# Replacements in a nanobody directed at a DUF4258 domain-containing protein

A tryptophan carried on a long loop is the most distinctive residue of this site on a DUF4258 domain-containing protein from the Patescibacteria group. All structures and binding effects described here come from computational prediction, not from experiment.

Target sequence: MKSFKYPKNSQDIVWTKNAKEKMRFYNLSESRLKKILFNPERKEKGIALGTIAVMQTTGSPKHPTEIWLMYQEINNKKKIIAVWRYPGKSPIPFDWGQTPETDLRKAA

Starting nanobody: DVQLQASGGGSVQAGGSLRLSCVASQNIFLIDFLGWYRQVPGSQRERVALIIAPIASYAGSVEGRFTISRDNAKNSIYLQMNNLKPEDSAVYYCRAMFGGFYWGQGTQVTVSS

The two are predicted to dock like this:
Amino acid sequence: MKSFKYPKNSQDIVWTKNAKEKMRFYNLSESRLKKILFNPERKEKGIALGTIAVMQTTGSPKHPTEIWLMYQEINNKKKIIAVWRYPGKSPIPFDWGQTPETDLRKAA
Amino acid sequence: DVQLQASGGGSVQAGGSLRLSCVASQNIFLIDFLGWYRQVPGSQRERVALIIAPIASYAGSVEGRFTISRDNAKNSIYLQMNNLKPEDSAVYYCRAMFGGFYWGQGTQVTVSS
Repeated sequence: MKSFKYPKNSQDIVWTKNAKEKMRFYNLSESRLKKILFNPERKEKGIALGTIAVMQTTGSPKHPTEIWLMYQEINNKKKIIAVWRYPGKSPIPFDWGQTPETDLRKAA
Repeated sequence: DVQLQASGGGSVQAGGSLRLSCVASQNIFLIDFLGWYRQVPGSQRERVALIIAPIASYAGSVEGRFTISRDNAKNSIYLQMNNLKPEDSAVYYCRAMFGGFYWGQGTQVTVSS
């Protein structure tokens, strides 16, 4: 029998249903994602207001891939919203499209 | 590869409504994120709305007027556009991220005064 070990919520991290499903789909362990979360190679503004996206590279120099998480910081916790793999090297910054005006004026 | 087919564009007067549809070739519950972008000639494509379940994100200029939704059974996302303004005129594209980014073909929306 093969089973995937789903992460448990802690005082620091909340794992959404979407994040857990993608962890299973991409075969990404809690330990692997925590490494990225606390030691990211890149840290960027996420696609949704108030979100942060972080990543590390994986694979080989000839066949690089990336592992990404997107989270919100809520009440001193990181709520993990999305988890994905990106083939090759993603652009810098990640190609979310042009930032909406509201995101640019979020302090208003 | 993910193939995306957008439809539902057309011409309406200001204040009117349109509903865009985008059908995906893959099960959309496996797709990492889905969204709508628009482009006016001479400009870059700008993000209009995005779903990363369970959250949706909107450009400030359309918030309160546009609603993005998904229907997993039909492998579709929708953009309900209400209270349309002339500045909403553009070619609208759906976009998916699943092992890379994929664009649908555009559908023209024209809003007249």

Numbering is sequential along each chain, not by an antibody scheme. Each mutant is made from the running best, initially the starting nanobody, and every replaced residue belongs to the binder.

## M97N

Met97 in CDR3 rests against target Trp84. With M97N, the binder is predicted to rank far below the running best. No reliable binding arrangement emerges, suggesting that a short polar amide cannot stand in for methionine against the indole ring.

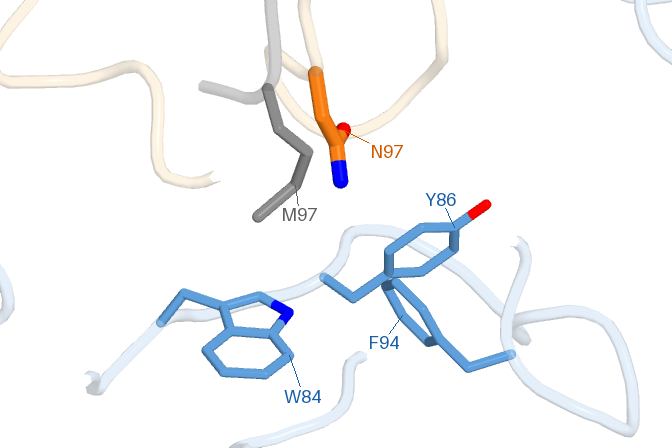
M97N is shown with the old side chain in gray, the new one in orange, and target Trp84, Tyr86 and Phe94 in blue. Each close-up shows one of several predicted models, with close polar atoms joined by dashes; the description keeps to bonds found in a majority of the models.

## F101V

Phe101 in CDR3 lies against target Tyr86 and Phe94. Under F101V, the modelled interaction is essentially unaffected, and the running best keeps phenylalanine. Valine makes no persistent target contact, so the ring's packing appears dispensable in this background.

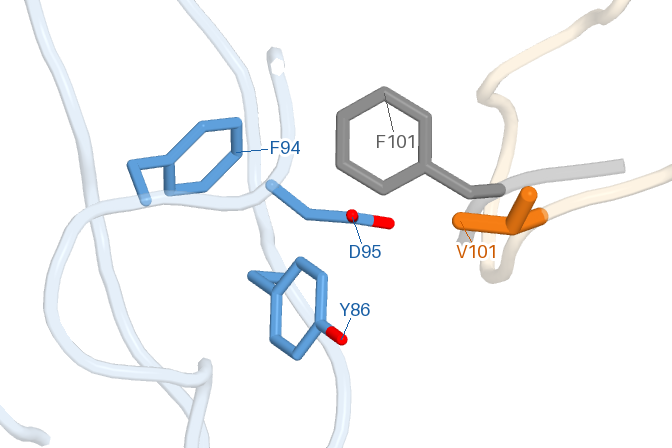
F101V is shown with target Tyr86, Phe94 and Asp95.

## G99M

Gly99 in CDR3 only grazes target Pro87. With G99M installed, the nanobody is expected to be a superior binder, and it becomes the running best. Methionine packs against target Arg85 and Pro87, probably covering surface that glycine leaves exposed.

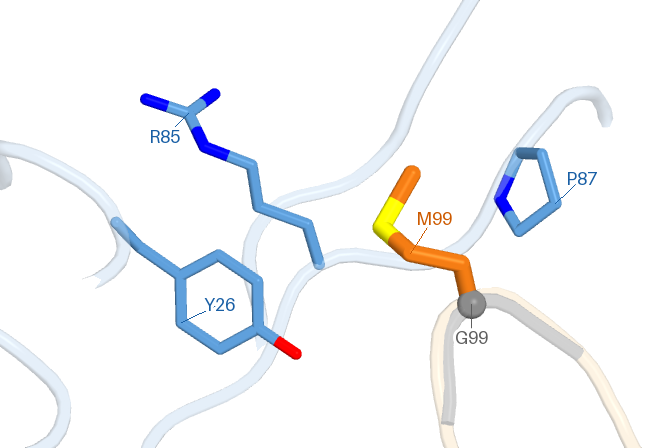
G99M is shown with target Tyr26, Arg85 and Pro87.

## L30D/M97A/F101D

Leu30 in CDR1 contacts target Phe25 and hydrogen-bonds through its backbone to Lys22. Met97 touches target Trp84 and Tyr86, and Phe101 touches target Phe94 and Asp95. The binder bearing these replacements is predicted to hold the target far less well than the running best. Its placement becomes uncertain, plausibly because hydrophobic cover is stripped from several aromatic rings at once.

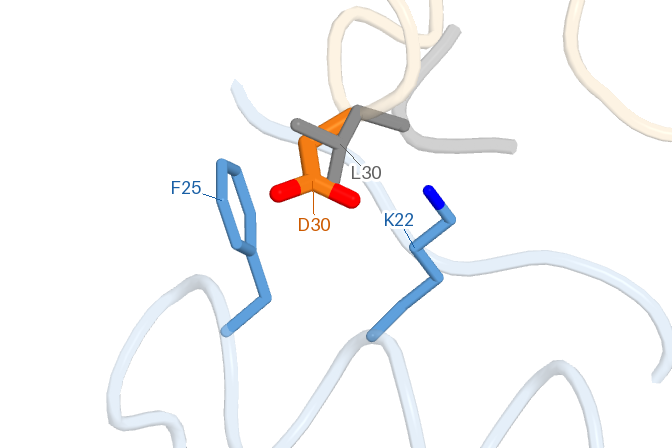
L30D is shown with target Lys22 and Phe25.

## F33Q/G100R/F101D

Phe33 in CDR1 contacts target Trp84 and Trp96. In CDR3, Gly100 brushes target Tyr86 and Pro87, while Phe101 meets target Phe94 and Asp95. Set against the running best, this mutant is computed to be far worse. It has no well-defined docking position. Polar and charged groups may suit this largely aromatic surface poorly, although their individual effects are unresolved.

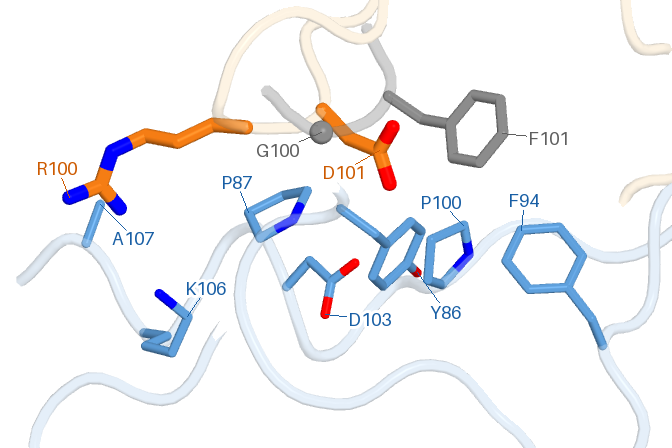
G100R/F101D is shown with target residues including Tyr86, Pro87 and Phe94.

## D32E/A53S/Y58L

Asp32 in CDR1 forms a salt bridge with target Lys22, hydrogen-bonds to Tyr26 and packs against Tyr26 and Trp84. In CDR2, Ala53 grazes target Asn18, and Tyr58 grazes target Glu101 and Thr102. The combination counts as a large predicted loss for binding.

Glu32 keeps the polar contacts, Ser53 brushes target Asn18 and Ile81, and Leu58 has no stable partner. The binder shifts, separating its Gln44 from target Gln98 and its Glu63 from target Arg105. Accommodating the longer acid may contribute.

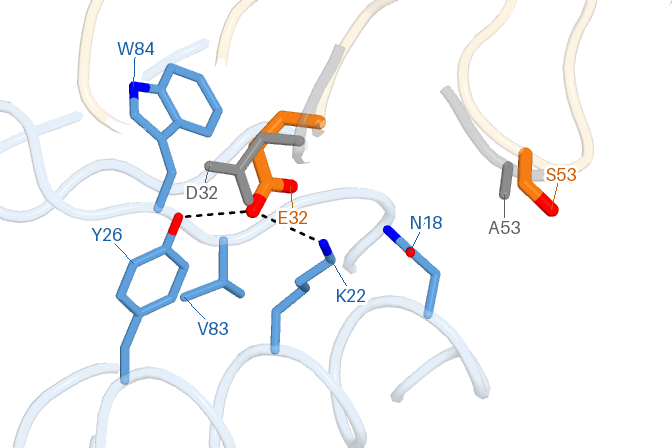
D32E/A53S is shown with target Asn18, Lys22, Tyr26 and Trp84.

## A56N/F98S/F101P

Ala56 in CDR2 pairs backbone to backbone with target Arg105 and touches Ala107. Phe98 in CDR3 meets target Phe25, and Phe101 meets target Phe94 and Asp95. With these replacements, the binder is predicted to rank far below the running best. None of the new residues holds a lasting contact, and the displaced binder again loses its links to target Gln98 and Arg105. Lost aromatic packing and proline's backbone constraint are both plausible causes.

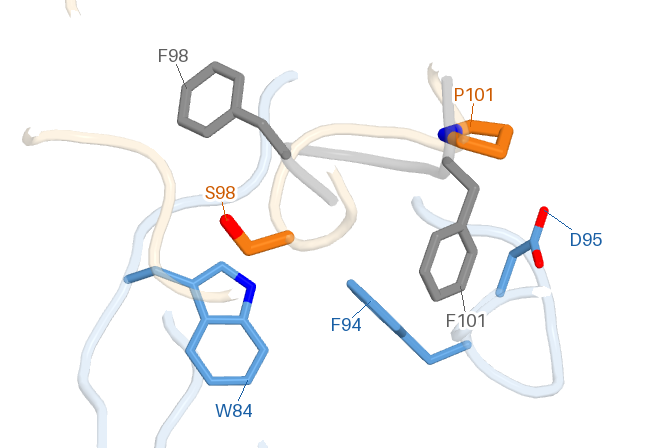
F98S/F101P is shown with target Trp84, Phe94 and Asp95, with the old binder superposed on the new pose.

## F98E

Phe98 lies against Phe25 on a target helix. Under F98E, the modelled interaction is strongly disfavoured. Glu98 contacts target Trp84 instead, and the binder moves, losing the Leu30 hydrogen bond to target Lys22 and the aromatic packing of Asp32. Ring-to-ring contact therefore seems to help position neighbouring CDR1.

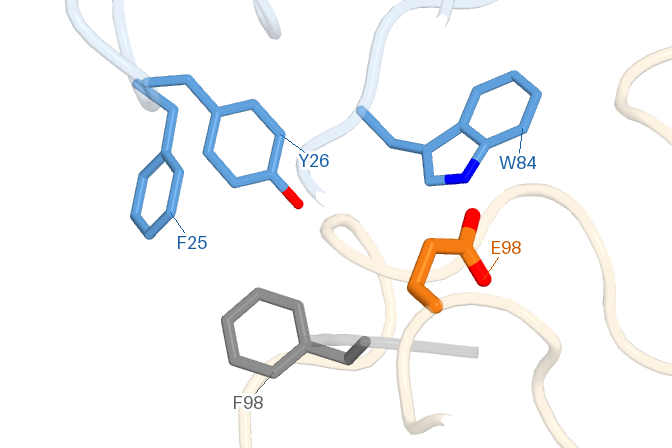
F98E is shown with target Phe25, Tyr26 and Trp84.

## F33A

Phe33 packs against target Trp84 and Trp96. With F33A installed, the nanobody is expected to bind better, and this mutant becomes the running best. Alanine scarcely reaches target Trp96, but binder Arg47, Leu50 and Ile52 now pack against that ring, although binder Glu63 loses target Arg105. The smaller side chain probably gives the tryptophan room to settle against the nanobody.

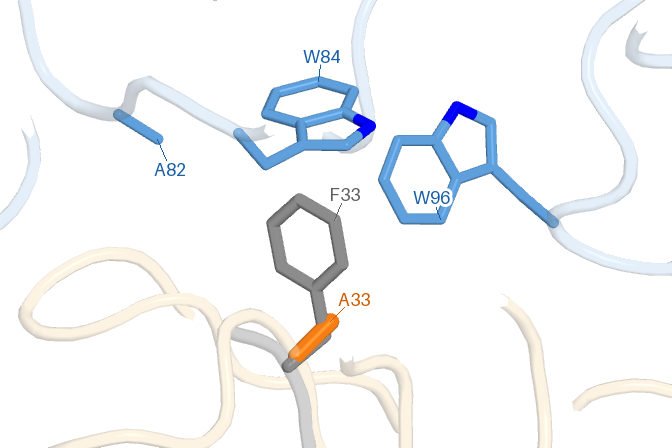
F33A is shown with target Ala82, Trp84 and Trp96.

## I31L/M97H/G100R

Ile31 in CDR1 grazes target Lys22, and Gly100 grazes target Tyr86 and Pro87. Met97 now sits among target Trp84, Phe94 and Trp96. The binder bearing these replacements is predicted to hold the target much less well than the running best. Leu31 stays peripheral, Arg100 finds no stable partner, and His97 keeps only target Trp84. A rigid, polar imidazole may fit this aromatic cluster less well than methionine.

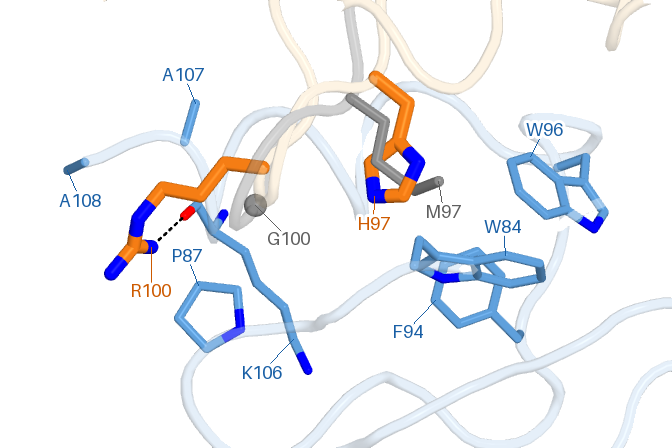
M97H/G100R is shown with target residues including Trp84, Pro87, Phe94 and Trp96.

## F29S/I31L/M97H

Phe29 in CDR1 contacts target Glu21, Ile31 brushes target Lys22, and Met97 occupies the aromatic cluster. Relative to the running best, the computed result is far worse. The binder shifts, with Ser29 grazing target Lys22 and the Leu31 backbone hydrogen-bonding to it. His97 hardly reaches target Phe94, again implicating position 97 without isolating it.

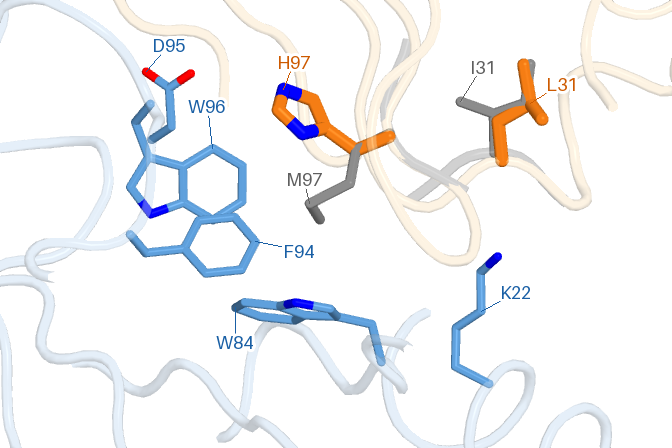
I31L/M97H is shown with target Lys22, Trp84, Phe94 and Trp96.

## R95Q

Arg95 in CDR3 forms a salt bridge with target Asp95 and hydrogen-bonds to its backbone. R95Q counts as a predicted loss for binding. Glutamine merely brushes target Trp96 and Gly97, presumably lacking the charge and reach to hold the aspartate.

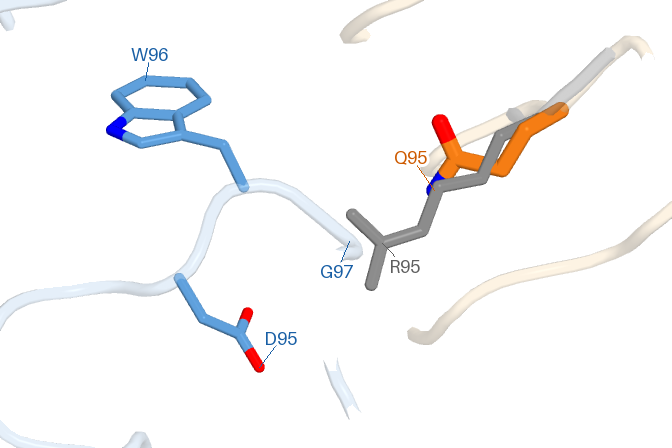
R95Q is shown with target Asp95, Trp96 and Gly97.

## I52W/S57Y/M97I

In CDR2, Ile52 contacts target Ile47, Met70 and Trp96, while Ser57 hydrogen-bonds to the backbone of target Ile47 and touches Ala48. Met97 lies in the aromatic cluster. With these replacements, the binder is predicted to rank far below the running best. No dependable complex emerges, which could reflect crowding by the larger rings, a poor fit of branched isoleucine, or both.

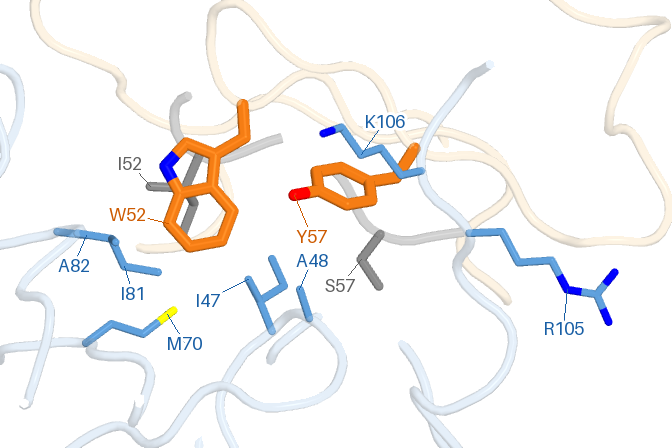
I52W/S57Y is shown with target residues including Ile47, Ala48 and Met70.

## R95H/F98Y/F101W

Arg95 pairs with target Asp95, Phe98 meets target Phe25, and Phe101 spans target Tyr86, Phe94, Asp95 and Trp96. In this mutant, the modelled interaction is strongly disfavoured. Tyr98 retains target Phe25 and Trp101 retains target Phe94 and Trp96, but His95 only skims target Trp96 and Gly97. The missing salt bridge probably explains part of the decline.

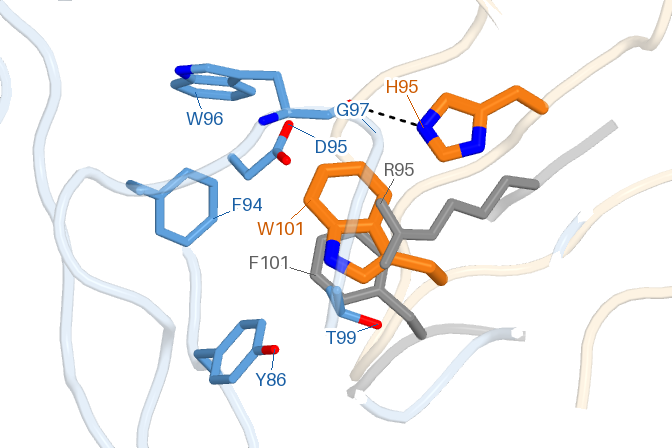
R95H/F101W is shown with target Tyr86, Phe94, Asp95 and Trp96.

## F29S/S57G/F101D

Phe29 contacts target Glu21, Ser57 engages target Ile47 and Ala48, and Phe101 covers target Tyr86 and Phe94 through Trp96. With these replacements installed, the nanobody is expected to be a much inferior binder. The new residues make marginal contact at most. The binder moves, parting its Leu30 from target Phe25 and its Tyr37 from target Trp96. Repulsion between binder Asp101 and target Asp95 may add to the lost packing.

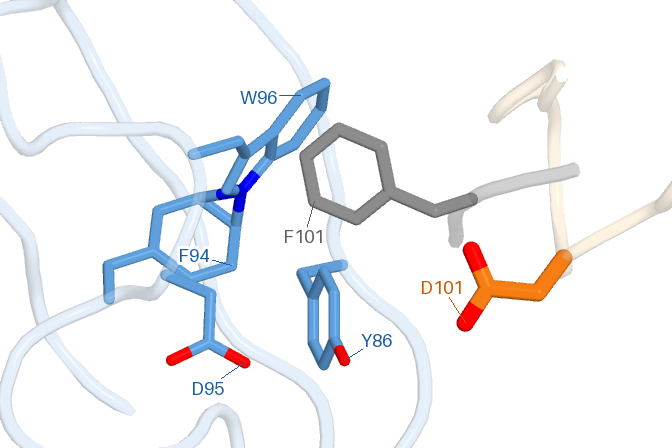
F101D is shown with target Tyr86, Phe94, Asp95 and Trp96.

## D32E

Asp32 still engages target Lys22, Tyr26 and Trp84. The binder bearing D32E alone is predicted to hold the target far less well than the running best. The salt bridge and tryptophan contact survive, but the binder shifts, losing the contact of position 32 with target Tyr26 and the Leu30 backbone hydrogen bond. Since charge is unchanged, the extra methylene is the likely cause.

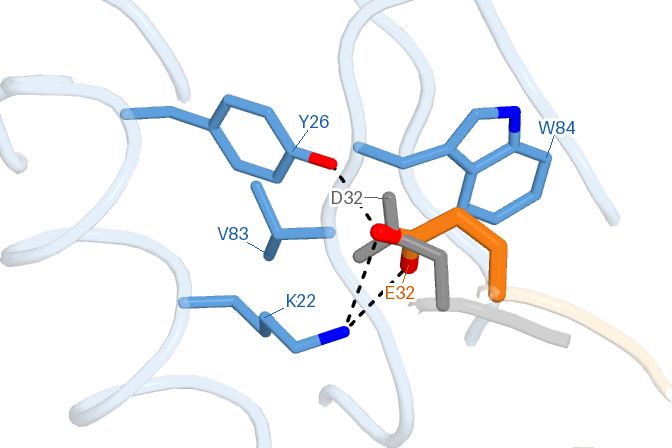
D32E is shown with target Lys22, Tyr26, Val83 and Trp84.

## F29I/I55V/S57T

Phe29 touches target Glu21, Ile55 in CDR2 touches target Ile47 and Ile81, and Ser57 engages target Ile47 and Ala48. Compared with the running best, this mutant is computed to be better and is carried forward.

Ile29 only grazes target Lys22, and Val55 meets target Leu104. Thr57 packs against target Ile47 and hydrogen-bonds to Thr102, a dual role suited to its methyl and hydroxyl groups. Binder Ile51 gains target Ala107, while binder Arg47 trades target Trp96 for the backbone of target Ile47. Closer engagement of the target's C-terminal loop may underlie the gain, although no single replacement can be credited.

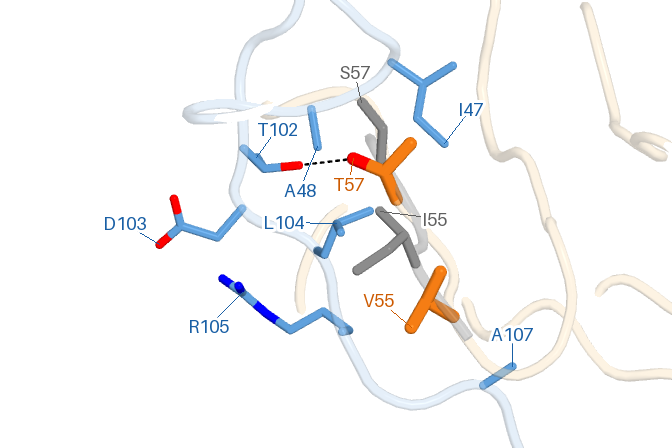
I55V/S57T is shown with target residues including Ile47, Ala48, Thr102 and Leu104.

## F29I/F33A/I55V/S57T/G99M

The best design overall combines these replacements and is predicted to bind far better than the starting nanobody, with a confidently modelled interface.

Final sequence: DVQLQASGGGSVQAGGSLRLSCVASQNIILIDALGWYRQVPGSQRERVALIIAPVATYAGSVEGRFTISRDNAKNSIYLQMNNLKPEDSAVYYCRAMFMGFYWGQGTQVTVSS

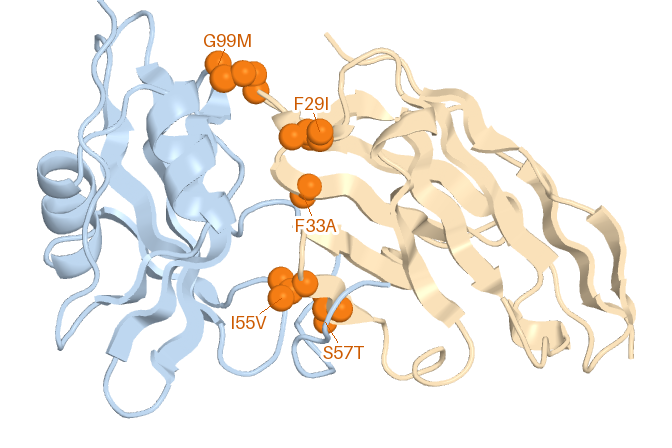
The final complex is shown with the target in pale blue, the binder in pale orange and the replaced side chains as orange spheres.

## What the target wants from a binder

The predictions favour hydrophobic CDR3 side chains over the target's aromatic surface: flexible Met97 among target Trp84, Phe94 and Trp96, a ring at 98 against target Phe25, and Met99 reaching target Arg85 and Pro87. They also favour a short acid at binder position 32 for target Lys22 and Tyr26, and arginine at 95 for target Asp95.

A small residue at binder position 33 appears to make room for target Trp96 beside binder Tyr37 and Leu50. CDR2 holds target Ile47 and pairs with the backbone of the C-terminal loop, with Val55 and Thr57 supported only jointly with Ile29.

The predictions disfavour a polar residue at 97, an acid at 98, a longer acid at 32 and loss of arginine at 95. Position 101 tolerates valine in the starting background, whereas aspartate there appears only in combinations predicted to bind far worse.